The target is an AraC/XylS-type helix-turn-helix domain-containing protein from Bacteroidaceae, and the sequence shown may be just one domain of it.

Target sequence: MQLLKEHYTSERNIGFYADKLCLSPKYLSQMVLAASGRHVKDWVQDYVILEAKALLRSRQYTVLQVSDMLNFPNQSFFGVYFKKAVGCSLSMYQNME

The site is mostly helical and offers aromatic and aliphatic side chains to a 77-residue helical minibinder.

Starting binder: SMTLVEQVRDQMRKYRPKFERFARTGDDDALLRVLSRVKRNTGSPLVVALVMVVVLKKAGRVKSKRLLRRFQEVLAQ

Backbone model:
Amino acid sequence: MQLLKEHYTSERNIGFYADKLCLSPKYLSQMVLAASGRHVKDWVQDYVILEAKALLRSRQYTVLQVSDMLNFPNQSFFGVYFKKAVGCSLSMYQNME
Amino acid sequence: SMTLVEQVRDQMRKYRPKFERFARTGDDDALLRVLSRVKRNTGSPLVVALVMVVVLKKAGRVKSKRLLRRFQEVLAQ
């Protein structure tokens, strides 16, 4: 089963990674924070945003299609997530290129 | 393209003898040199951090403030 299911929640994403790496969620969370200075959820957000930007810059997909490809519940949820993480709206980001 | 977990597993397999040696010796310098290679190979600070966490867990070793500070330098490079 593919990566898209990994984008639902930070808590589910932590459990997914912990299980796959044979670690407890608590240990994984504590050690990643200690080793990197950043919470796992923030790292996952970075991955999602990098992929979103690449898909948008390709100009091959609508915002709706990108939202679906990244397994967001809807385009509005994706827009809020993107703006919170990047600091500008999807419309502004696309027009800046 | 490889998933995050696949990248971690690939790097663990690639450097398994060196990580097993670390488990026996506690040689932090050798570990950090391998982790620098993992960073160069993957371009991903998250993959490097996850590899380190798995290696420390498997080795049964307690992290130290000095090791963590030096590791953060590896991530910053």
């Amino acid at each position: 089963m593919q990566l898209l299911k990994e984008h639902y929640t930070s808590e589910r994403n932590i459990g997914f990674y912990a299980d796959k790496l044979c670690l407890s969620p608590k240990y994984l969370s504590q050690m990643v924070l200690a080793a990197s200075g950043r919470h796992v959820k923030d790292w996952v957000q970075d991955y999602v945003i990098l992929e979103a930007k690449a898909l948008l810059r390709s100009r091959q997909y609508t915002v709706l299609q990108v939202s679906d490809m990244l397994n967001f519940p809807n385009q509005s949820f994706f827009g809020v997530y993107f703006k919170k993480a990047v600091g500008c709206s999807l419309s502004m980001y696309q027009n800046m290129e | 393209s490889m998933t995050l977990v696949e990248q971690v597993r690939d790097q663990m397999r690639k450097y398994r003898p060196k990580f097993e040696r670390f488990a026996r010796t506690g040689d932090d310098d050798a570990l950090l040199r391998v982790l620098s290679r993992v960073k160069r190979n993957t371009g991903s600070p998250l993959v490097v951090a996850l590899v380190m966490v798995v290696v420390l867990k498997k080795a049964g070793r307690v992290k130290s403030k000095r090791l963590l500070r030096r590791f953060q330098e590896v991530l910053a490079q």

Everything said here about structure and binding comes from computational prediction, not measurement. Each step mutates the reference, meaning the best design so far, and is compared with it. Mutations are always in the binder.

Problem: Val53, in binder helix 3, rests against target Tyr27 and Met31. Does Val53Trp leave the binder's affinity intact?

Solution: No, predicted affinity drops sharply, and the starting design remains the reference. The variant cannot be placed reliably on the target, probably because an indole ring needs more room than this spot offers.

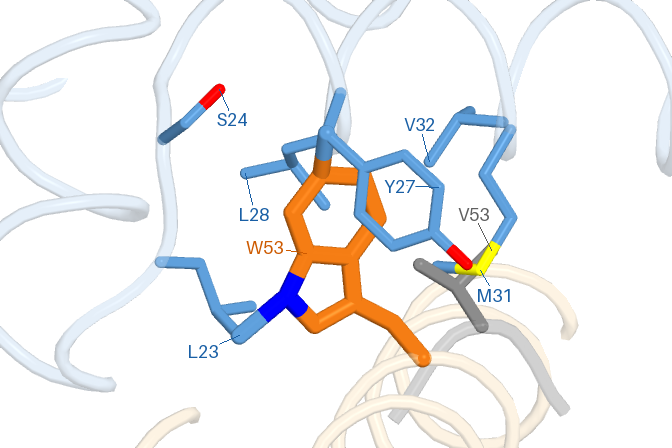
Val53Trp is shown near target Tyr27 and Met31, with the old side chain gray, the new one orange and target residues blue. Throughout, dashed lines are the polar contacts of just the one model drawn; the text follows the consensus of the predictions, so the two can differ.

Problem: Val5, in helix 1, touches target Tyr17 and Lys20, while loop residue Lys63 meets target Met31. Would you expect Val5Ile/Lys63Pro to help the binder engage?

Solution: Yes, it is predicted to help, and this variant becomes the reference. Both positions keep their partners and Ile5 also reaches target Leu21, although binder Gln72 loses its hydrogen bond to the backbone of target Ala34. Extra hydrophobic contact or a stiffer loop could be responsible, but neither mutation is tested alone.

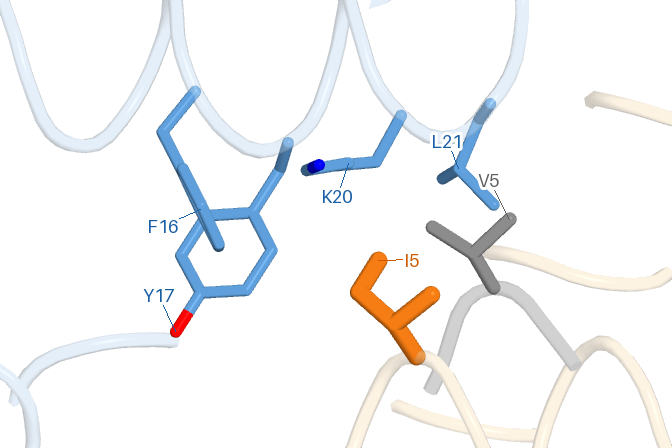
Val5Ile is shown with target Tyr17, Lys20 and Leu21.

Problem: Leu4, in helix 1, contacts target Tyr17 and Tyr47, and its backbone hydrogen-bonds to the latter. Lys57, in helix 3, lies against target Leu23 and Tyr27. Is binding preserved, improved, or reduced following Leu4Met/Lys57Phe?

Solution: Greatly reduced, in the prediction. No dependable binding arrangement emerges, so contacts cannot show which mutation is at fault.

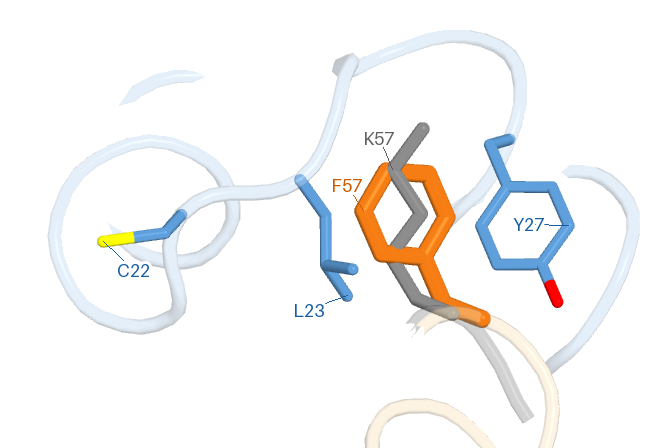
Lys57Phe is shown with target Cys22, Leu23 and Tyr27.

Problem: Loop residue Thr3 grazes target Tyr47, and Pro45, in helix 3, sits against target Trp43. What does Thr3Met/Pro45Phe do to the interaction?

Solution: It loosens the modelled interaction. Met3 only skims target Tyr47 and Glu51, Phe45 still meets Trp43, and binder Leu4 loses its backbone hydrogen bond. The larger side chains seem to add bulk without useful new packing.

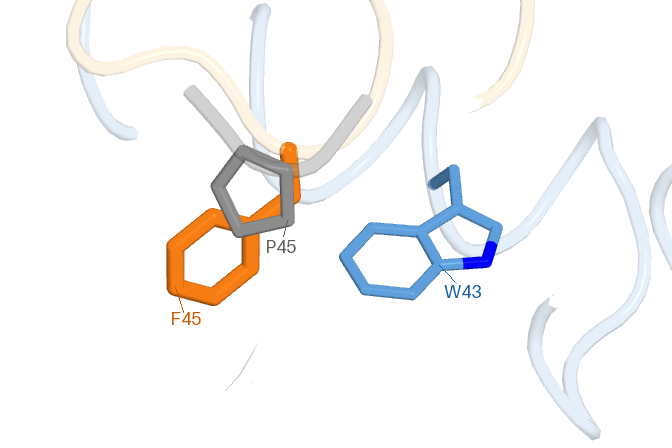
Pro45Phe is shown beside target Trp43.

Problem: Loop residues Thr3 and Ser44 both brush target Tyr47. Does Thr3Ser/Ser44Asn leave affinity intact?

Solution: Yes, predicted affinity is about the same, and the reference stays. Ser3 has no lasting contact, while Asn44 still brushes Tyr47. That tyrosine loses its hydrogen bond with binder Leu4 and its contact with binder Leu46, suggesting that the lost bond alone does not explain the previous step.

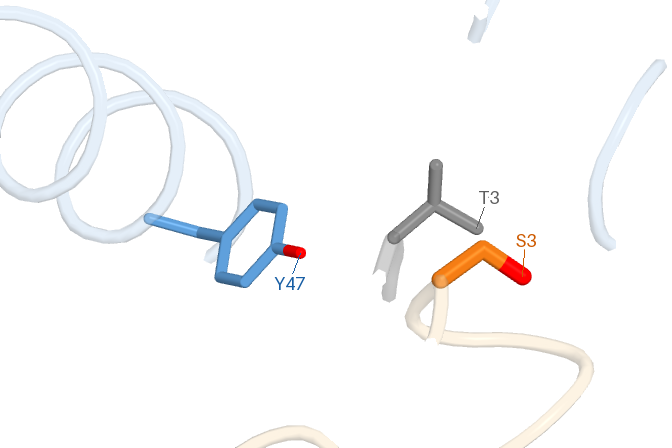
Thr3Ser is shown beside target Tyr47.

Problem: Val54, in helix 3, nestles against target Leu21. Would you expect Val54Leu to help engagement?

Solution: No, it is expected to hinder engagement. Leu54 meets target Leu23 instead, binder Val8 also loses Leu21, and binder Leu4 loses its hydrogen bond. The longer side chain probably disturbs a close fit around Leu21.

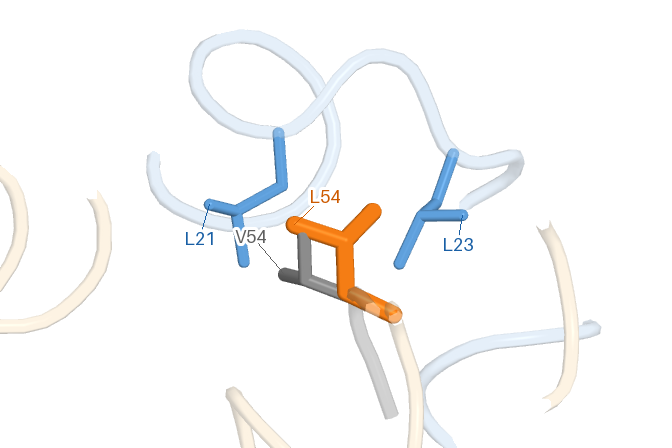
Val54Leu is shown with target Leu21 and Leu23.

Problem: Binder Val53 still contacts target Tyr27 and Met31. Is binding preserved, improved, or reduced following Val53Ala?

Solution: Preserved, as computed, so the reference keeps valine. Ala53 retains Met31, and the backbones of binder residues 53 and 57 hydrogen-bond to Tyr27. Binder Leu50 and Leu56 gain contact with target Leu28 and Met31 respectively, while binder Leu46 loses target Tyr47. Helix 3 may settle differently, compensating for the smaller side chain.

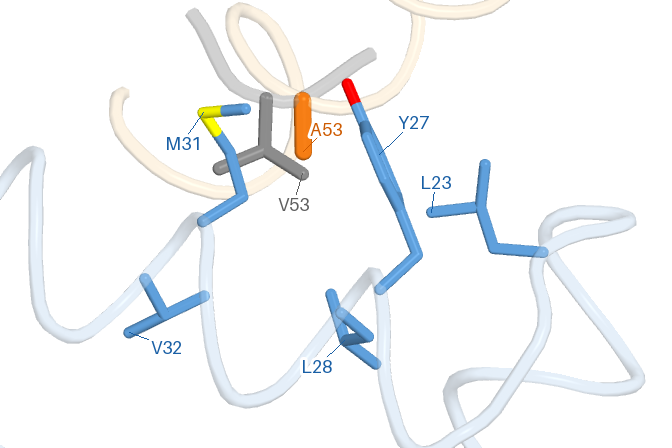
Val53Ala is shown with target Tyr27, Leu28 and Met31.

Problem: In helix 3, Pro45 contacts target Trp43 and Met52 just reaches target Ala35. What does Pro45Lys/Met52Phe do to the interaction?

Solution: It tightens the predicted interaction, and both mutations join the reference. Lys45 keeps Trp43, and Phe52 sits firmly on Ala35. Binder Val53 gains target Val32, the binder's Lys57 backbone hydrogen-bonds to target Tyr27, and binder Gln72 regains its bond to Ala34. A small alanine plausibly leaves room for a ring to cover it, though either mutation may contribute.

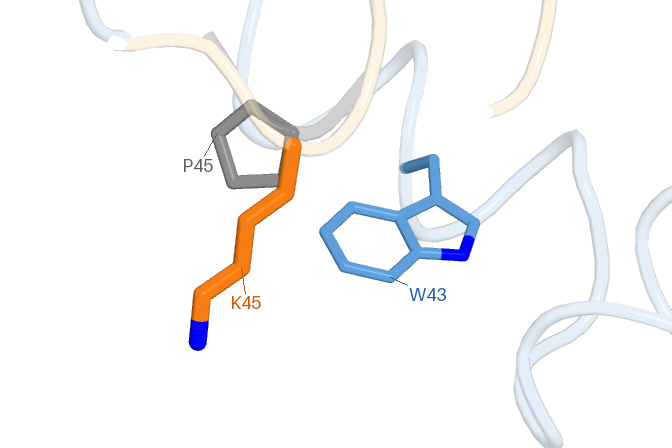
Pro45Lys is shown beside target Trp43.

Problem: Leu50 and Val54, a turn apart in helix 3, both touch target Leu21. Does Leu50Tyr/Val54Leu leave affinity intact?

Solution: No, predicted affinity falls steeply, and no trustworthy complex emerges. Val54Leu is already unfavorable alone, and a bulky tyrosine may crowd the same patch further.

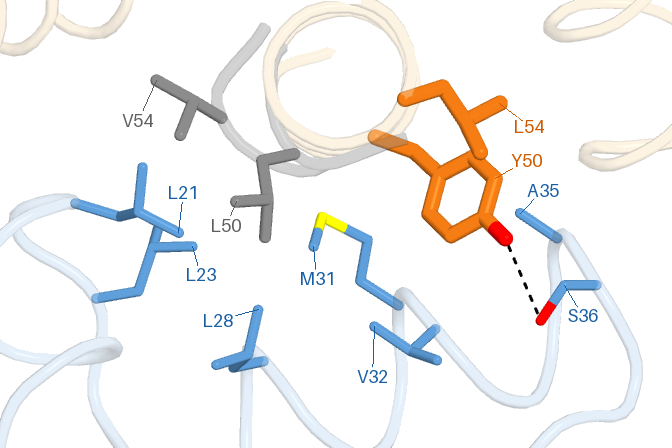
Leu50Tyr/Val54Leu is shown with target Leu21, Leu23, Leu28 and Met31.

Problem: Asn41, in helix 2, has no consistent contact with the target. Would you expect Asn41Asp to help engagement?

Solution: No, modelled engagement seems unaffected, and the mutation is not kept. Asp41 finds no partner either, so its charge probably lies too far away to matter.

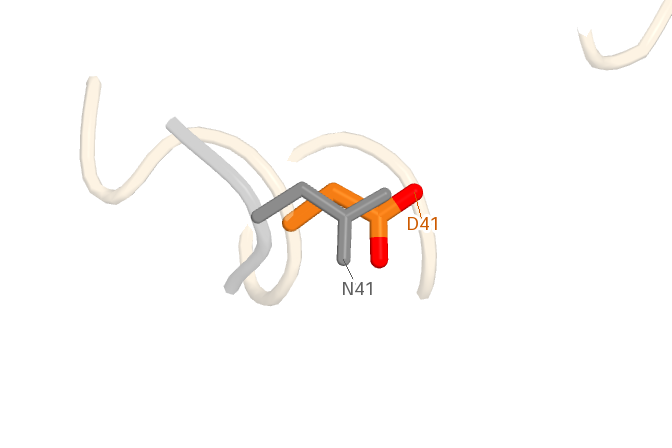
Asn41Asp is shown with no target residue close enough to draw.

Problem: Lys18, in helix 1, lacks a regular target partner, and Leu56, in helix 3, lightly touches target Tyr27 and Met31. Is binding preserved, improved, or reduced following Lys18Ala/Leu56Met?

Solution: Preserved, by prediction, and the reference is unchanged. Ala18 stays out of the interface, while Met56 makes fuller contact with Met31, apparently to little benefit.

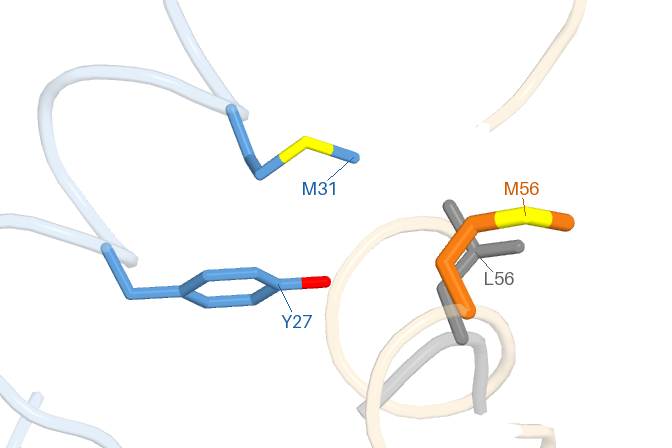
Leu56Met is shown with target Tyr27 and Met31.

Problem: Leu46, in helix 3, lies against target Trp43 and Tyr47. What does Leu46Ile do to the interaction?

Solution: Nothing notable; the computed interaction holds, and leucine stays. Ile46 keeps Trp43 but loses Tyr47, and binder Gln72 loses a hydrogen bond to the backbone of target Ala35. A similarly sized hydrophobic residue seems to suffice.

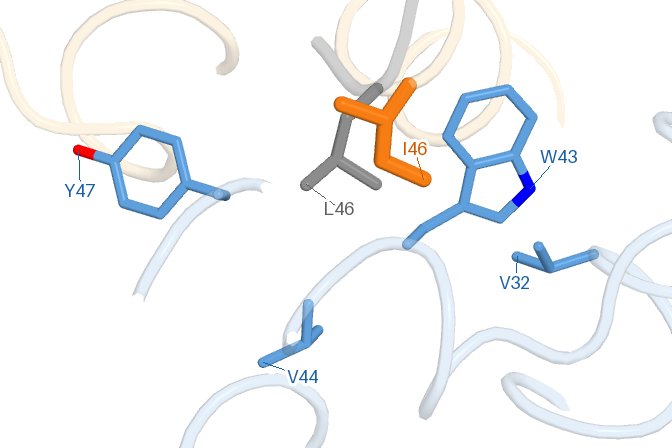
Leu46Ile is shown with target Trp43 and Tyr47.

Problem: Binder Val53 now touches target Tyr27, Met31 and Val32. Does Val53Trp leave affinity intact in this reference?

Solution: No, predicted affinity again drops sharply, with no reliable placement of the binder. The intervening mutations apparently make no room for tryptophan.

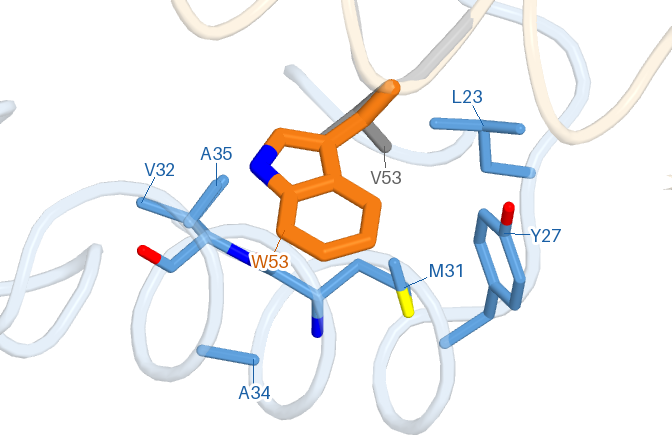
Val53Trp, laid onto the earlier design's pose, is shown with target Tyr27, Met31 and Val32.

Problem: Ala49, in helix 3, makes no sustained contact with the target. Would you expect Ala49Ile to help engagement?

Solution: Yes, it is predicted to help, and it enters the reference. Ile49 reaches target Val32, Ser36 and Trp43, while binder Val53 gives up Val32. The branched hydrophobic side chain likely fills a space that alanine leaves empty.

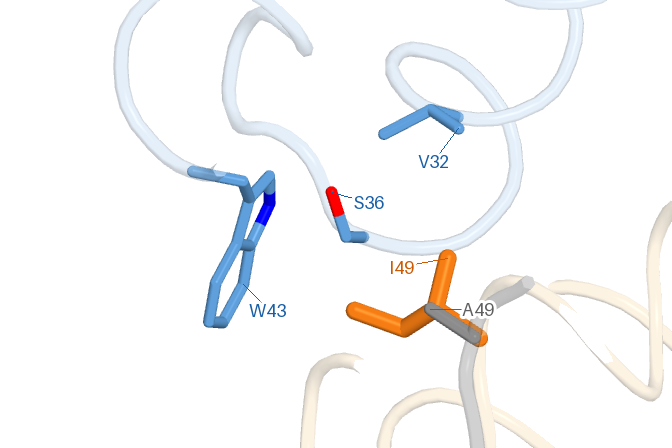
Ala49Ile is shown with target Val32, Ser36 and Trp43.

Problem: Binder Leu46 contacts target Trp43 and Tyr47, and Leu68, in helix 4, covers target Ala34 and Ala35. Is binding preserved, improved, or reduced following Leu46Asp/Leu68Phe?

Solution: Predicted binding is much reduced. Asp46 touches and hydrogen-bonds to both aromatic residues, Phe68 adds target Met31, and binder Leu50 gains Trp43. However, binder Leu4 loses target Tyr17 and its bond to Tyr47, and binder Lys45 loses Trp43. Stripping water from a carboxylate may cost more than the new bonds repay, though Phe68 could share the blame.

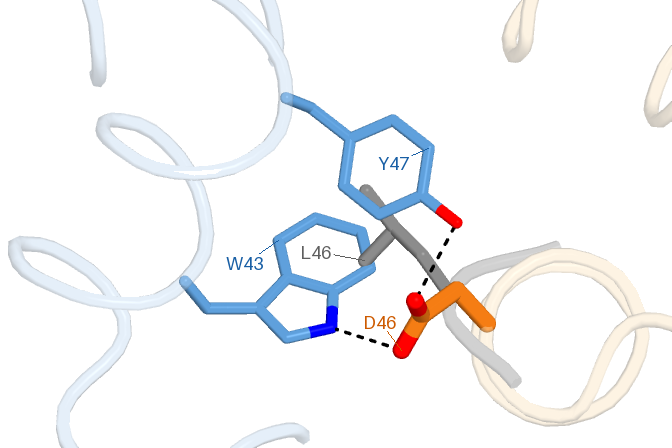
Leu46Asp is shown with target Trp43 and Tyr47.

Problem: In helix 3, Phe52 covers target Ala35 and Val54 meets target Leu21. What does Phe52Tyr/Val54Arg do to the interaction?

Solution: It loosens the predicted interaction. Tyr52 keeps Ala35, while Arg54 trades packing against Leu21 for a hydrogen bond to its backbone. Binder Leu56 gains target Met31, but Ile49 loses target Ser36 and Lys57 loses its bond to target Tyr27. As with leucine, a longer residue at 54 may fit poorly, although its effect is not isolated here.

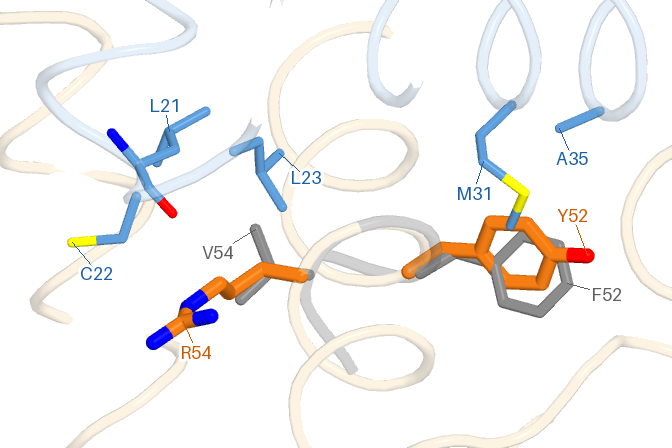
Phe52Tyr/Val54Arg is shown with target Leu21, Leu23, Met31 and Ala35.

The best design overall carries Val5Ile/Pro45Lys/Ala49Ile/Met52Phe/Lys63Pro. It is predicted to bind far better than the starting design, through a confidently modelled interface.

Final binder: SMTLIEQVRDQMRKYRPKFERFARTGDDDALLRVLSRVKRNTGSKLVVILVFVVVLKKAGRVPSKRLLRRFQEVLAQ

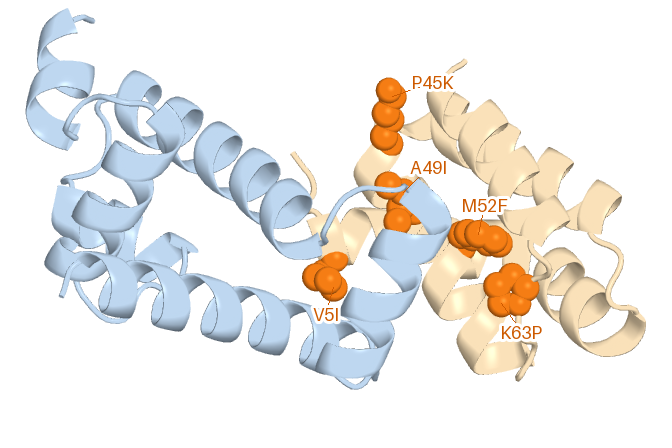
The whole final complex is shown with the target pale blue, the binder pale orange and side chains that differ from the start as orange spheres.

The predictions favor a largely hydrophobic face centered on binder helix 3. It has leucine or isoleucine at 46 against target Trp43, isoleucine at 49 reaching target Val32, Ser36 and Trp43, valine or alanine at 53 beside target Tyr27 and Met31, and Leu50 and Val54 on target Leu21. Binder Phe52, over target Ala35, is favored together with Lys45, as is Ile5 with Pro63.

On one flank, binder Leu4, Ile5 and Val8 supply aliphatic contacts around target Tyr17 and Leu21, and Arg9 hydrogen-bonds to the backbone of target Lys20. On the other, binder Leu68, Phe71, Gln72 and Leu75 cover target Ala34 through Ser36, while binder Lys57 lies along target Leu23 and Tyr27.

The predictions argue against tryptophan at 53 and leucine at 54. With less certainty, because they come paired with other mutations, they also disfavor arginine at 54, aspartate at 46 and aromatic rings at 45, 50, 57 or 68. Added bulk appears to pay where it fills a gap and to cost where the fit is already close.